The target is an oxidoreductase from Actinomycetes.

Target sequence: DFAPGDRVEIRGPLGGWFVWDTTAPDPVVLIGGGSGIVPLAAMVRERHRTGAKALFRLLYSVRTPADRYYRTELGPAADPGVDVFVAYTRTAPDGSTRGPKRLGVADLNTHGLPPEFAPVCFVCGPTGFVETAADALLALGHDPARIRTERYGAGGRR

Starting minibinder: RPPFYTITFTLEEDDDNPNILVAEFEHGGEDWDVELDLETGILAVEVDDENLFYTFAFEIIKLR

Folding the sequences together gives this model.
């Protein structure tokens, strides 16, 4: 119900927040579930805007292709430093070999970065998604001090 | 729980996408960017402070 010219008020933050140092050379792993993609997509956008060269690996978990946000922005871009993998949990696109399932350790192993690269890992989504992804990162050997988690999208209906 | 910030501003149409409303402003000495996608209802709020990039979850309310 919003339109151009509306005066609005924002109130928050409603929870925690992520902080990323745009000059840090550390690689970054981004793991987003549902609306938890929002702050992660913002980081990808900021990486592009600032010319930062840190490697980004984004894993985006979503129910169906119709539920994807940021298709153009997070599509197969001409930015070699950003890799995006989309994991579908309920309906996968035609021709997909992965099939629909929750994001798991195998996905992180294939599409993330190994712990020896010491990436900073940002994980955002519903509580269960965040817990599962963080546990998977730990199982793969990632340093817990480099894993940042935030619950996102919890203010609406589920 | 009361919010940490309460900020008012005017939404404008994005130059490239009419389904997106935007605002840019300075608050507390920092540059704020707000983006609202009218189709999804997704609100993005971002703040730049020199080398640090912050992303936040906010609620948004239309004023009369």
């Amino acid at each position: 119900d919003f339109a151009p010219g509306d005066r609005v008020e924002i109130r928050g933050p409603l929870g925690g927040w992520f902080v990323w140092d745009t000059t840090a050379p550390d690689p970054v792993v981004l793991i987003g579930g549902g609306s938890g993609i929002v702050p992660l997509a913002a980081m990808v956008r900021e990486r592009h805007r600032t010319g930062a060269k840190a490697l980004f690996r984004l894993l985006y978990s979503v129910r169906t292709p119709a539920d994807r946000y940021y298709r153009t922005e997070l599509g197969p871009a001409a930015d070699p430093g950003v890799d995006v993998f989309v994991a579908y949990t309920r309906t996968a696109p035609d021709g997909s070999t992965r099939g629909p399932k929750r994001l798991g350790v195998a996905d992180l192993n294939t599409h993330g970065l190994p712990p020896e690269f010491a990436p900073v890992c940002f994980v955002c989504g519903p509580t269960g998604f965040v817990e599962t992804a963080a546990d998977a990162l730990l199982a793969l050997g990632h340093d817990p001090a480099r894993i940042r988690t935030e619950r996102y999208g919890a203010g609406g209906r589920r | 729980r009361p919010p940490f910030y309460t900020i008012t501003f005017t939404l404008e149409e994005d130059d490239d996408n009419p389904n997106i409303l935007v605002a840019e402003f300075e608050h507390g000495g920092e540059d704020w960017d707000v983006e609202l996608d009218l189709e999804t209802g997704i609100l993005a709020v971002e703040v730049d402070d020199e080398n640090l990039f912050y992303t936040f979850a906010f609620e948004i309310i239309k004023l009369r």

Every structure and binding outcome here is a computer prediction, not a measurement.

## Mutant 1: Leu21

Asparagine in place of the binder's Leu21 is evaluated for its effect on binding, and the prediction is unfavorable. In the starting design, which is our first template, this strand residue rests against the target's Phe2, Ala3 and Pro4. The mutant yields no reliable bound structure, so its contacts can't be read, but a polar amide is probably a poor match for that nonpolar patch. Leu21 stays.

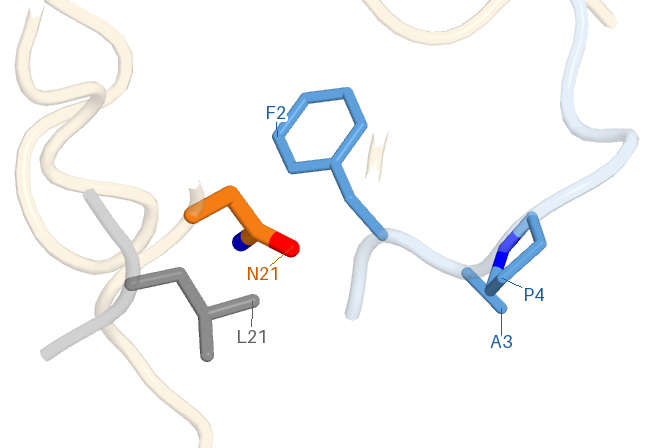
Asparagine in place of Leu21 near the target's Phe2, Ala3 and Pro4, with the old side chain gray, the new one orange and target residues blue. The close-ups each come from a single predicted structure, whose polar contacts are dashed; the discussion ignores those that don't recur across predictions.

## Mutant 2: Tyr54

With valine in place of Tyr54, predicted binding stays about level with the template. The tyrosine lies on a binder strand against the target's Trp17 and Val19, and valine reaches both as well. A small hydrophobic side chain appears to be enough here. With nothing clearly gained, the template keeps its tyrosine.

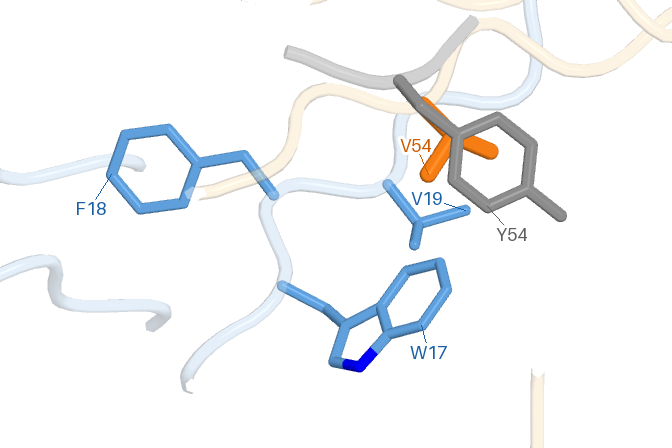
Valine in place of Tyr54, with the target's Trp17, Phe18 and Val19.

## Mutant 3: Leu11

According to the model, alanine in place of Leu11 probably leaves affinity much as it is. The binder's first strand loses leucine's contact with the target's Phe2 and Val8 but keeps its backbone hydrogen bonds to Gly5 and Asp6. Those bonds may matter more than the side chain, though contacts also come and go elsewhere. The mutation is not kept.

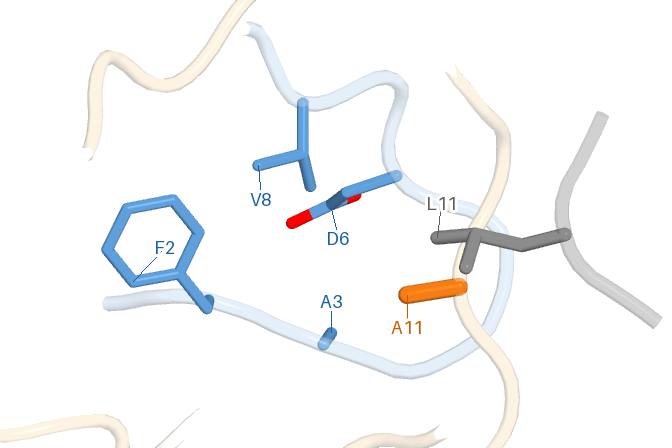
Alanine in place of Leu11, with the target's Phe2, Ala3, Asp6 and Val8.

## Mutant 4: Ile7 and Thr55

Alanine in place of Ile7, together with valine in place of Thr55, makes for a stronger predicted binder. Both strand positions keep their backbone hydrogen bonds, to the target's Ile10 and Phe18 respectively, and Ala7 now also nestles against Ile10.

Valine touches the target's Pro39 just as threonine does, but swaps a hydroxyl for a methyl, which may suit that nonpolar neighbor. Neither mutation can take the credit alone, and the pair becomes the new template.

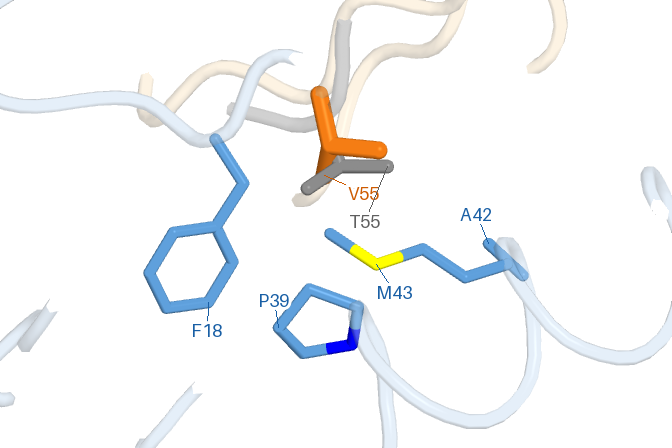
Valine in place of Thr55, with the target's Phe18, Pro39, Ala42 and Met43.

## Mutant 5: Ile42

Leucine in place of the binder's Ile42 gets a favorable call from the model. In the template, this strand residue touches only the target's Tyr152, while leucine reaches Ser35 and Val38 too. Leucine branches farther from the backbone, which may fit this surface better. Nearby, the binder's Asp37 gains a hydrogen bond to the target's Ser35. Leu42 joins the template.

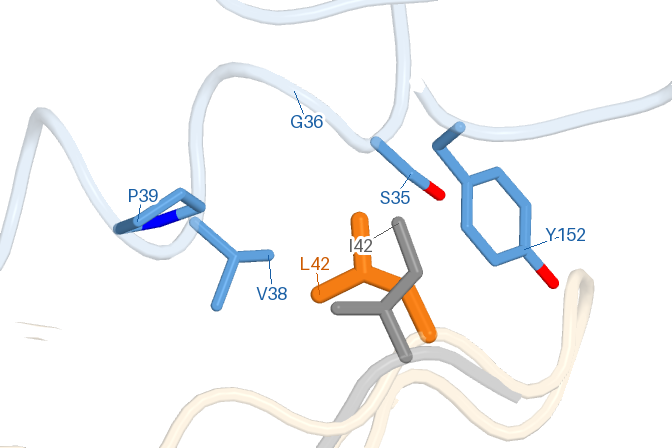
Leucine in place of Ile42, with the target's Ser35, Gly36, Val38, Pro39 and Tyr152.

## Mutant 6: Lys62

With phenylalanine in place of Lys62, predicted binding falls far below the template. From the binder's last strand, lysine forms a salt bridge with the target's Asp6, hydrogen bonds to the backbone of Asp1 and leans on Phe2. The model can't place the mutant with confidence, but an aromatic ring can supply neither the charge nor the hydrogen bond, a likely reason for the drop. Lys62 stays.

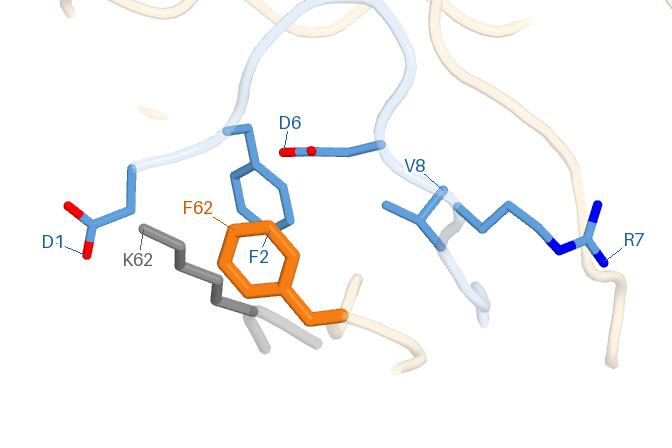
Phenylalanine in place of Lys62, with the target's Asp1, Phe2, Asp6, Arg7 and Val8.

## Mutant 7: Asn17

Glutamate in place of Asn17 probably boosts affinity, according to the model. Both versions of this binder loop residue sit against the target's Tyr69 and Tyr70 and hydrogen bond to the Tyr70 backbone, so the contacts don't explain the gain. The negative charge might suit the target's neighboring Arg71, but no salt bridge appears. Glu17 is carried forward.

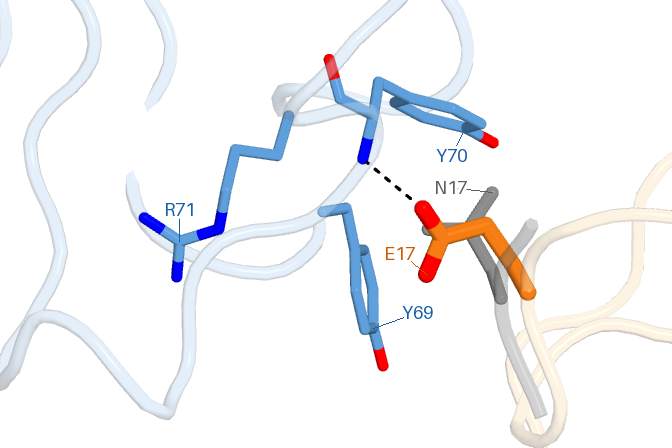
Glutamate in place of Asn17, with the target's Tyr69, Tyr70 and Arg71.

## Mutant 8: Phe58

Valine in place of Phe58 leaves the binder far less potent in the prediction. From a binder loop, the ring spans the target's Ile10, Arg11, Gly12 and Pro13. Valine no longer reaches Pro13, and the binder's Ala7 also loses its side-chain contact with Ile10. Being hydrophobic is apparently not enough here, and the breadth of the ring seems to count. The template keeps Phe58.

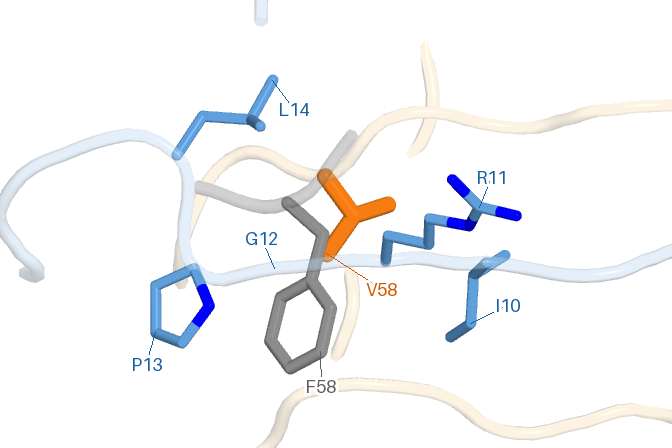
Valine in place of Phe58, with the target's Ile10, Arg11, Gly12, Pro13 and Leu14.

## Mutant 9: Asp48 and Phe53

Proline in place of Asp48, combined with isoleucine in place of Phe53, draws a strongly unfavorable prediction. The binder's Asp48 sits near the like-charged Glu46 of the target but makes a salt bridge with Arg49, which proline only grazes. Proline also lacks a backbone NH and tends to disrupt strands.

The binder's Phe53 lies across the target's helix at Ala42, Met43 and Glu46. Isoleucine keeps the backbone hydrogen bond to Trp20 but loses Ala42. Either mutation could be responsible, and neither is kept.

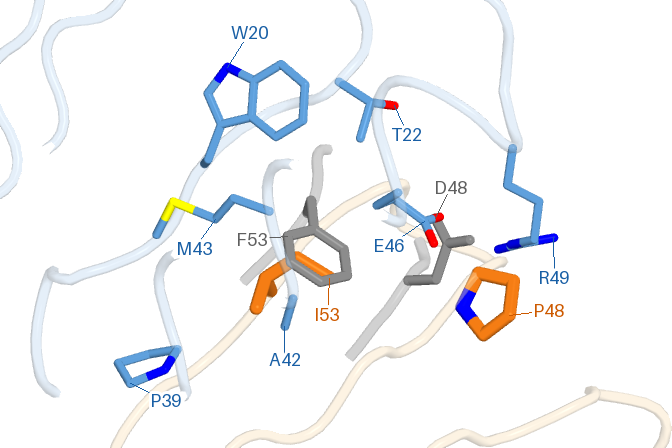
Isoleucine in place of Phe53 and proline in place of Asp48, with the target's Trp20, Thr22, Pro39, Ala42, Met43, Glu46 and Arg49.

## Mutant 10: Ala7 and Leu52

With aspartate in place of Ala7 and alanine in place of Leu52, modelled binding moves down from the template. Aspartate retains the backbone hydrogen bond to the target's Ile10 but loses the side-chain contact, and brings a charge near a greasy residue. On another binder strand, Leu52 rests on the target's Val19 and Asp21, whereas alanine hardly reaches the surface. Both are plausible costs that this mutant can't separate. The template is unchanged.

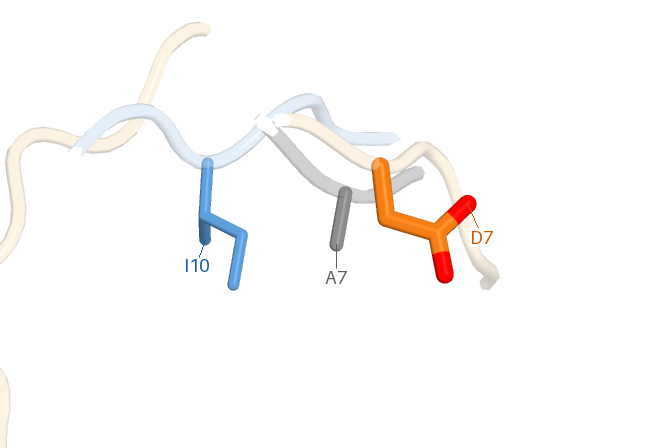
Aspartate in place of Ala7, with the target's Ile10.

## Mutant 11: Ile61

The model suggests that threonine in place of Ile61 does little to affinity. The binder's last strand keeps its backbone hydrogen bond to the target's Glu9 and gives up a contact with Arg11. That contact seems dispensable, and threonine, branched like isoleucine, is at home in a strand. Ile61 remains in the template.

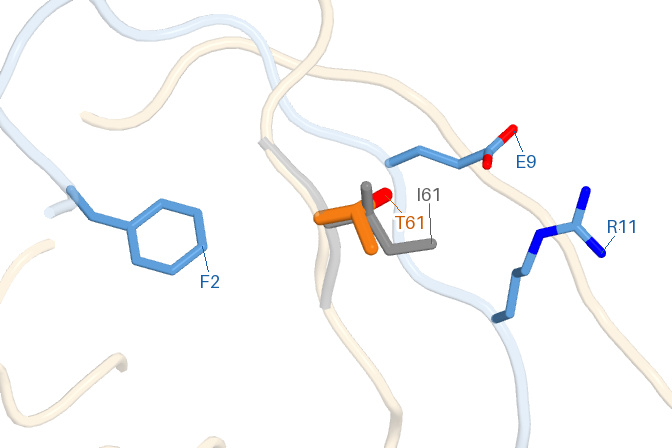
Threonine in place of Ile61, with the target's Phe2, Glu9 and Arg11.

## Mutant 12: Asn51

Glycine in place of Asn51 renders the binder more potent, as modelled. This loop residue keeps its backbone hydrogen bonds to the target's Thr22 while losing contact with Thr23. Elsewhere, the binder's Phe25 comes to touch the target's Ile10. Glycine can adopt backbone angles that strain other residues, so it may let the loop settle more comfortably, though the contacts alone don't show this. Gly51 enters the template.

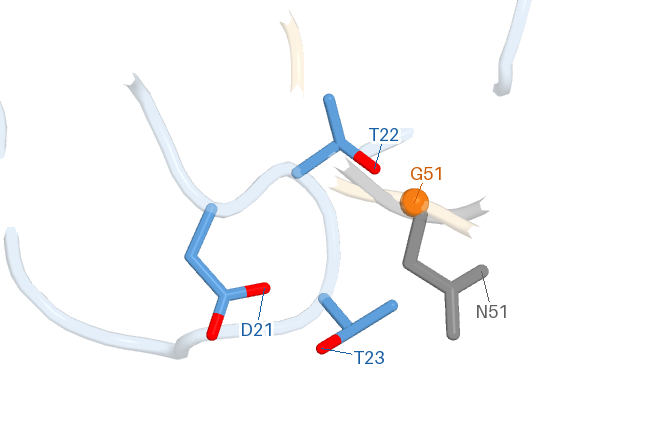
Glycine in place of Asn51, with the target's Asp21, Thr22 and Thr23.

## Mutant 13: Glu39

For arginine in place of Glu39, the predicted effect on binding is neutral. The glutamate, in a binder loop, only brushes the target's Tyr69. Arginine lies against that ring and adds a salt bridge to Asp67. One possible reason it gains nothing is that exposed charges are already well satisfied by water. The mutation is left out.

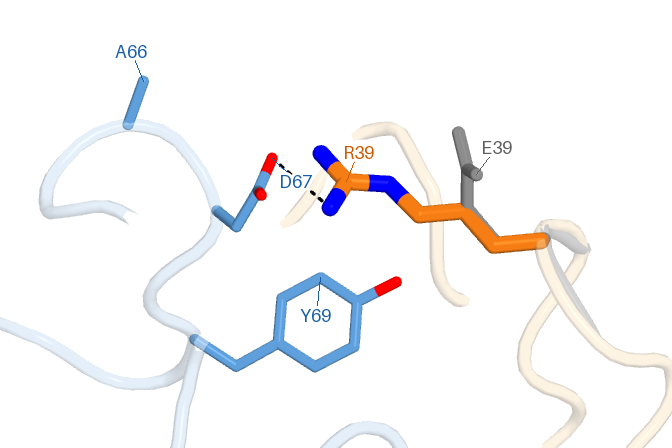
Arginine in place of Glu39, with the target's Ala66, Asp67 and Tyr69.

## Mutant 14: Phe56

With serine in place of Phe56, computed binding drops sharply relative to the template. From its binder strand, the phenylalanine ring presses against the target's Pro13 and Trp17, both natural partners for an aromatic. Serine loses them and makes only a glancing contact with Glu150. Leaving this hydrophobic patch uncovered probably explains the decline, and Phe56 stays.

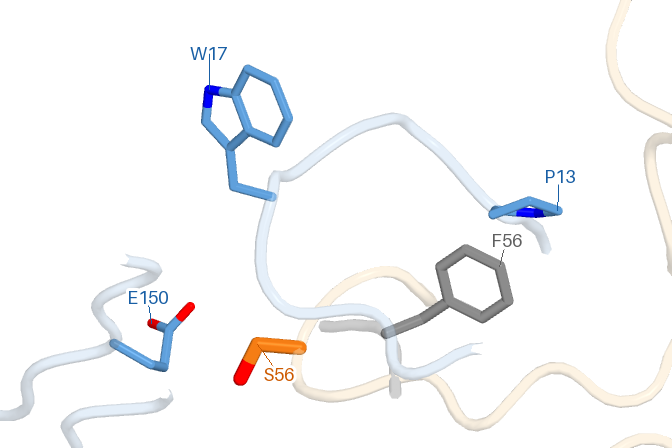
Serine in place of Phe56, with the target's Pro13, Trp17 and Glu150.

## Mutant 15: Phe9

Asparagine in place of Phe9 is expected to lower affinity. The binder's first strand still hydrogen bonds to the backbone of the target's Val8, but the ring's contacts with Val8 and Ile10 disappear. Backbone pairing alone seems insufficient at this position, and a small polar side chain offers little to those nonpolar residues. Phe9 is retained.

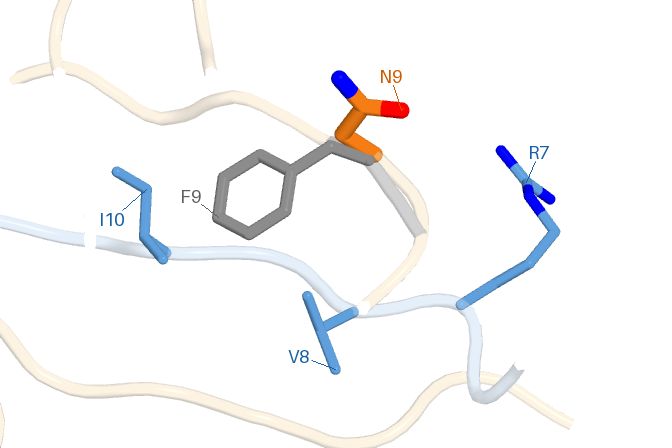
Asparagine in place of Phe9, with the target's Arg7, Val8 and Ile10.

## Mutant 16: Thr10

Aspartate in place of Thr10 leaves the binder's predicted potency about where it is. This strand position trades a contact with the target's Gly5 for a salt bridge with Arg7. The new charge pair may only offset the lost contact and aspartate's poor fit in strands. The template keeps Thr10.

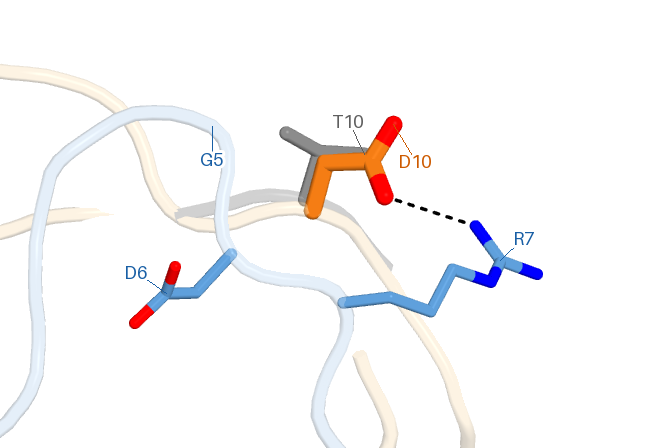
Aspartate in place of Thr10, with the target's Gly5, Asp6 and Arg7.

## The final design

The best design is mutant 12, which carries Ala7, Glu17, Leu42, Gly51 and Val55. It is predicted to bind far better than the starting design, with a confidently modelled interface.

Final sequence: RPPFYTATFTLEEDDDEPNILVAEFEHGGEDWDVELDLETGLLAVEVDDEGLFYVFAFEIIKLR

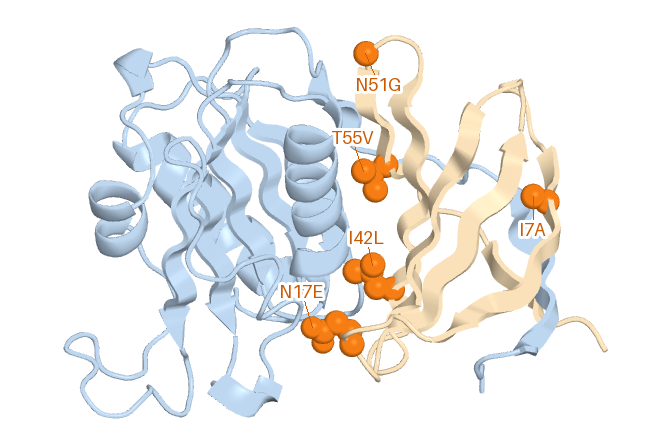
The final complex, with the target pale blue, the binder pale orange and side chains that differ from the start shown as orange spheres.

## What this target wants

The predictions favor a binder that pairs its backbone with the target's strands, from Gly5 to Gly12 and from Phe18 to Thr22, and covers the nonpolar surface alongside. On the binder, that means aromatic rings at 56 and 58 around the target's Pro13, a large hydrophobic residue at 9 against Val8 and Ile10, and leucine at 21 by Phe2. Binder position 42 favors leucine over isoleucine, and 62 favors a lysine that can reach the target's Asp6.

In the binder's loops, the model prefers glutamate at 17 and glycine at 51. Ala7 and Val55 are supported only as a pair, and Asp48, Leu52 and Phe53 look worth keeping, though each is changed only alongside another mutation.

Binder positions 11, 54 and 61 tolerate smaller side chains, and new salt bridges from 10 or 39 bring no clear predicted gain. Above all, the predictions argue against shrinking the rings at 56 and 58, putting polar residues on the hydrophobic patches at 9 and 21, or trading Lys62 for an uncharged ring.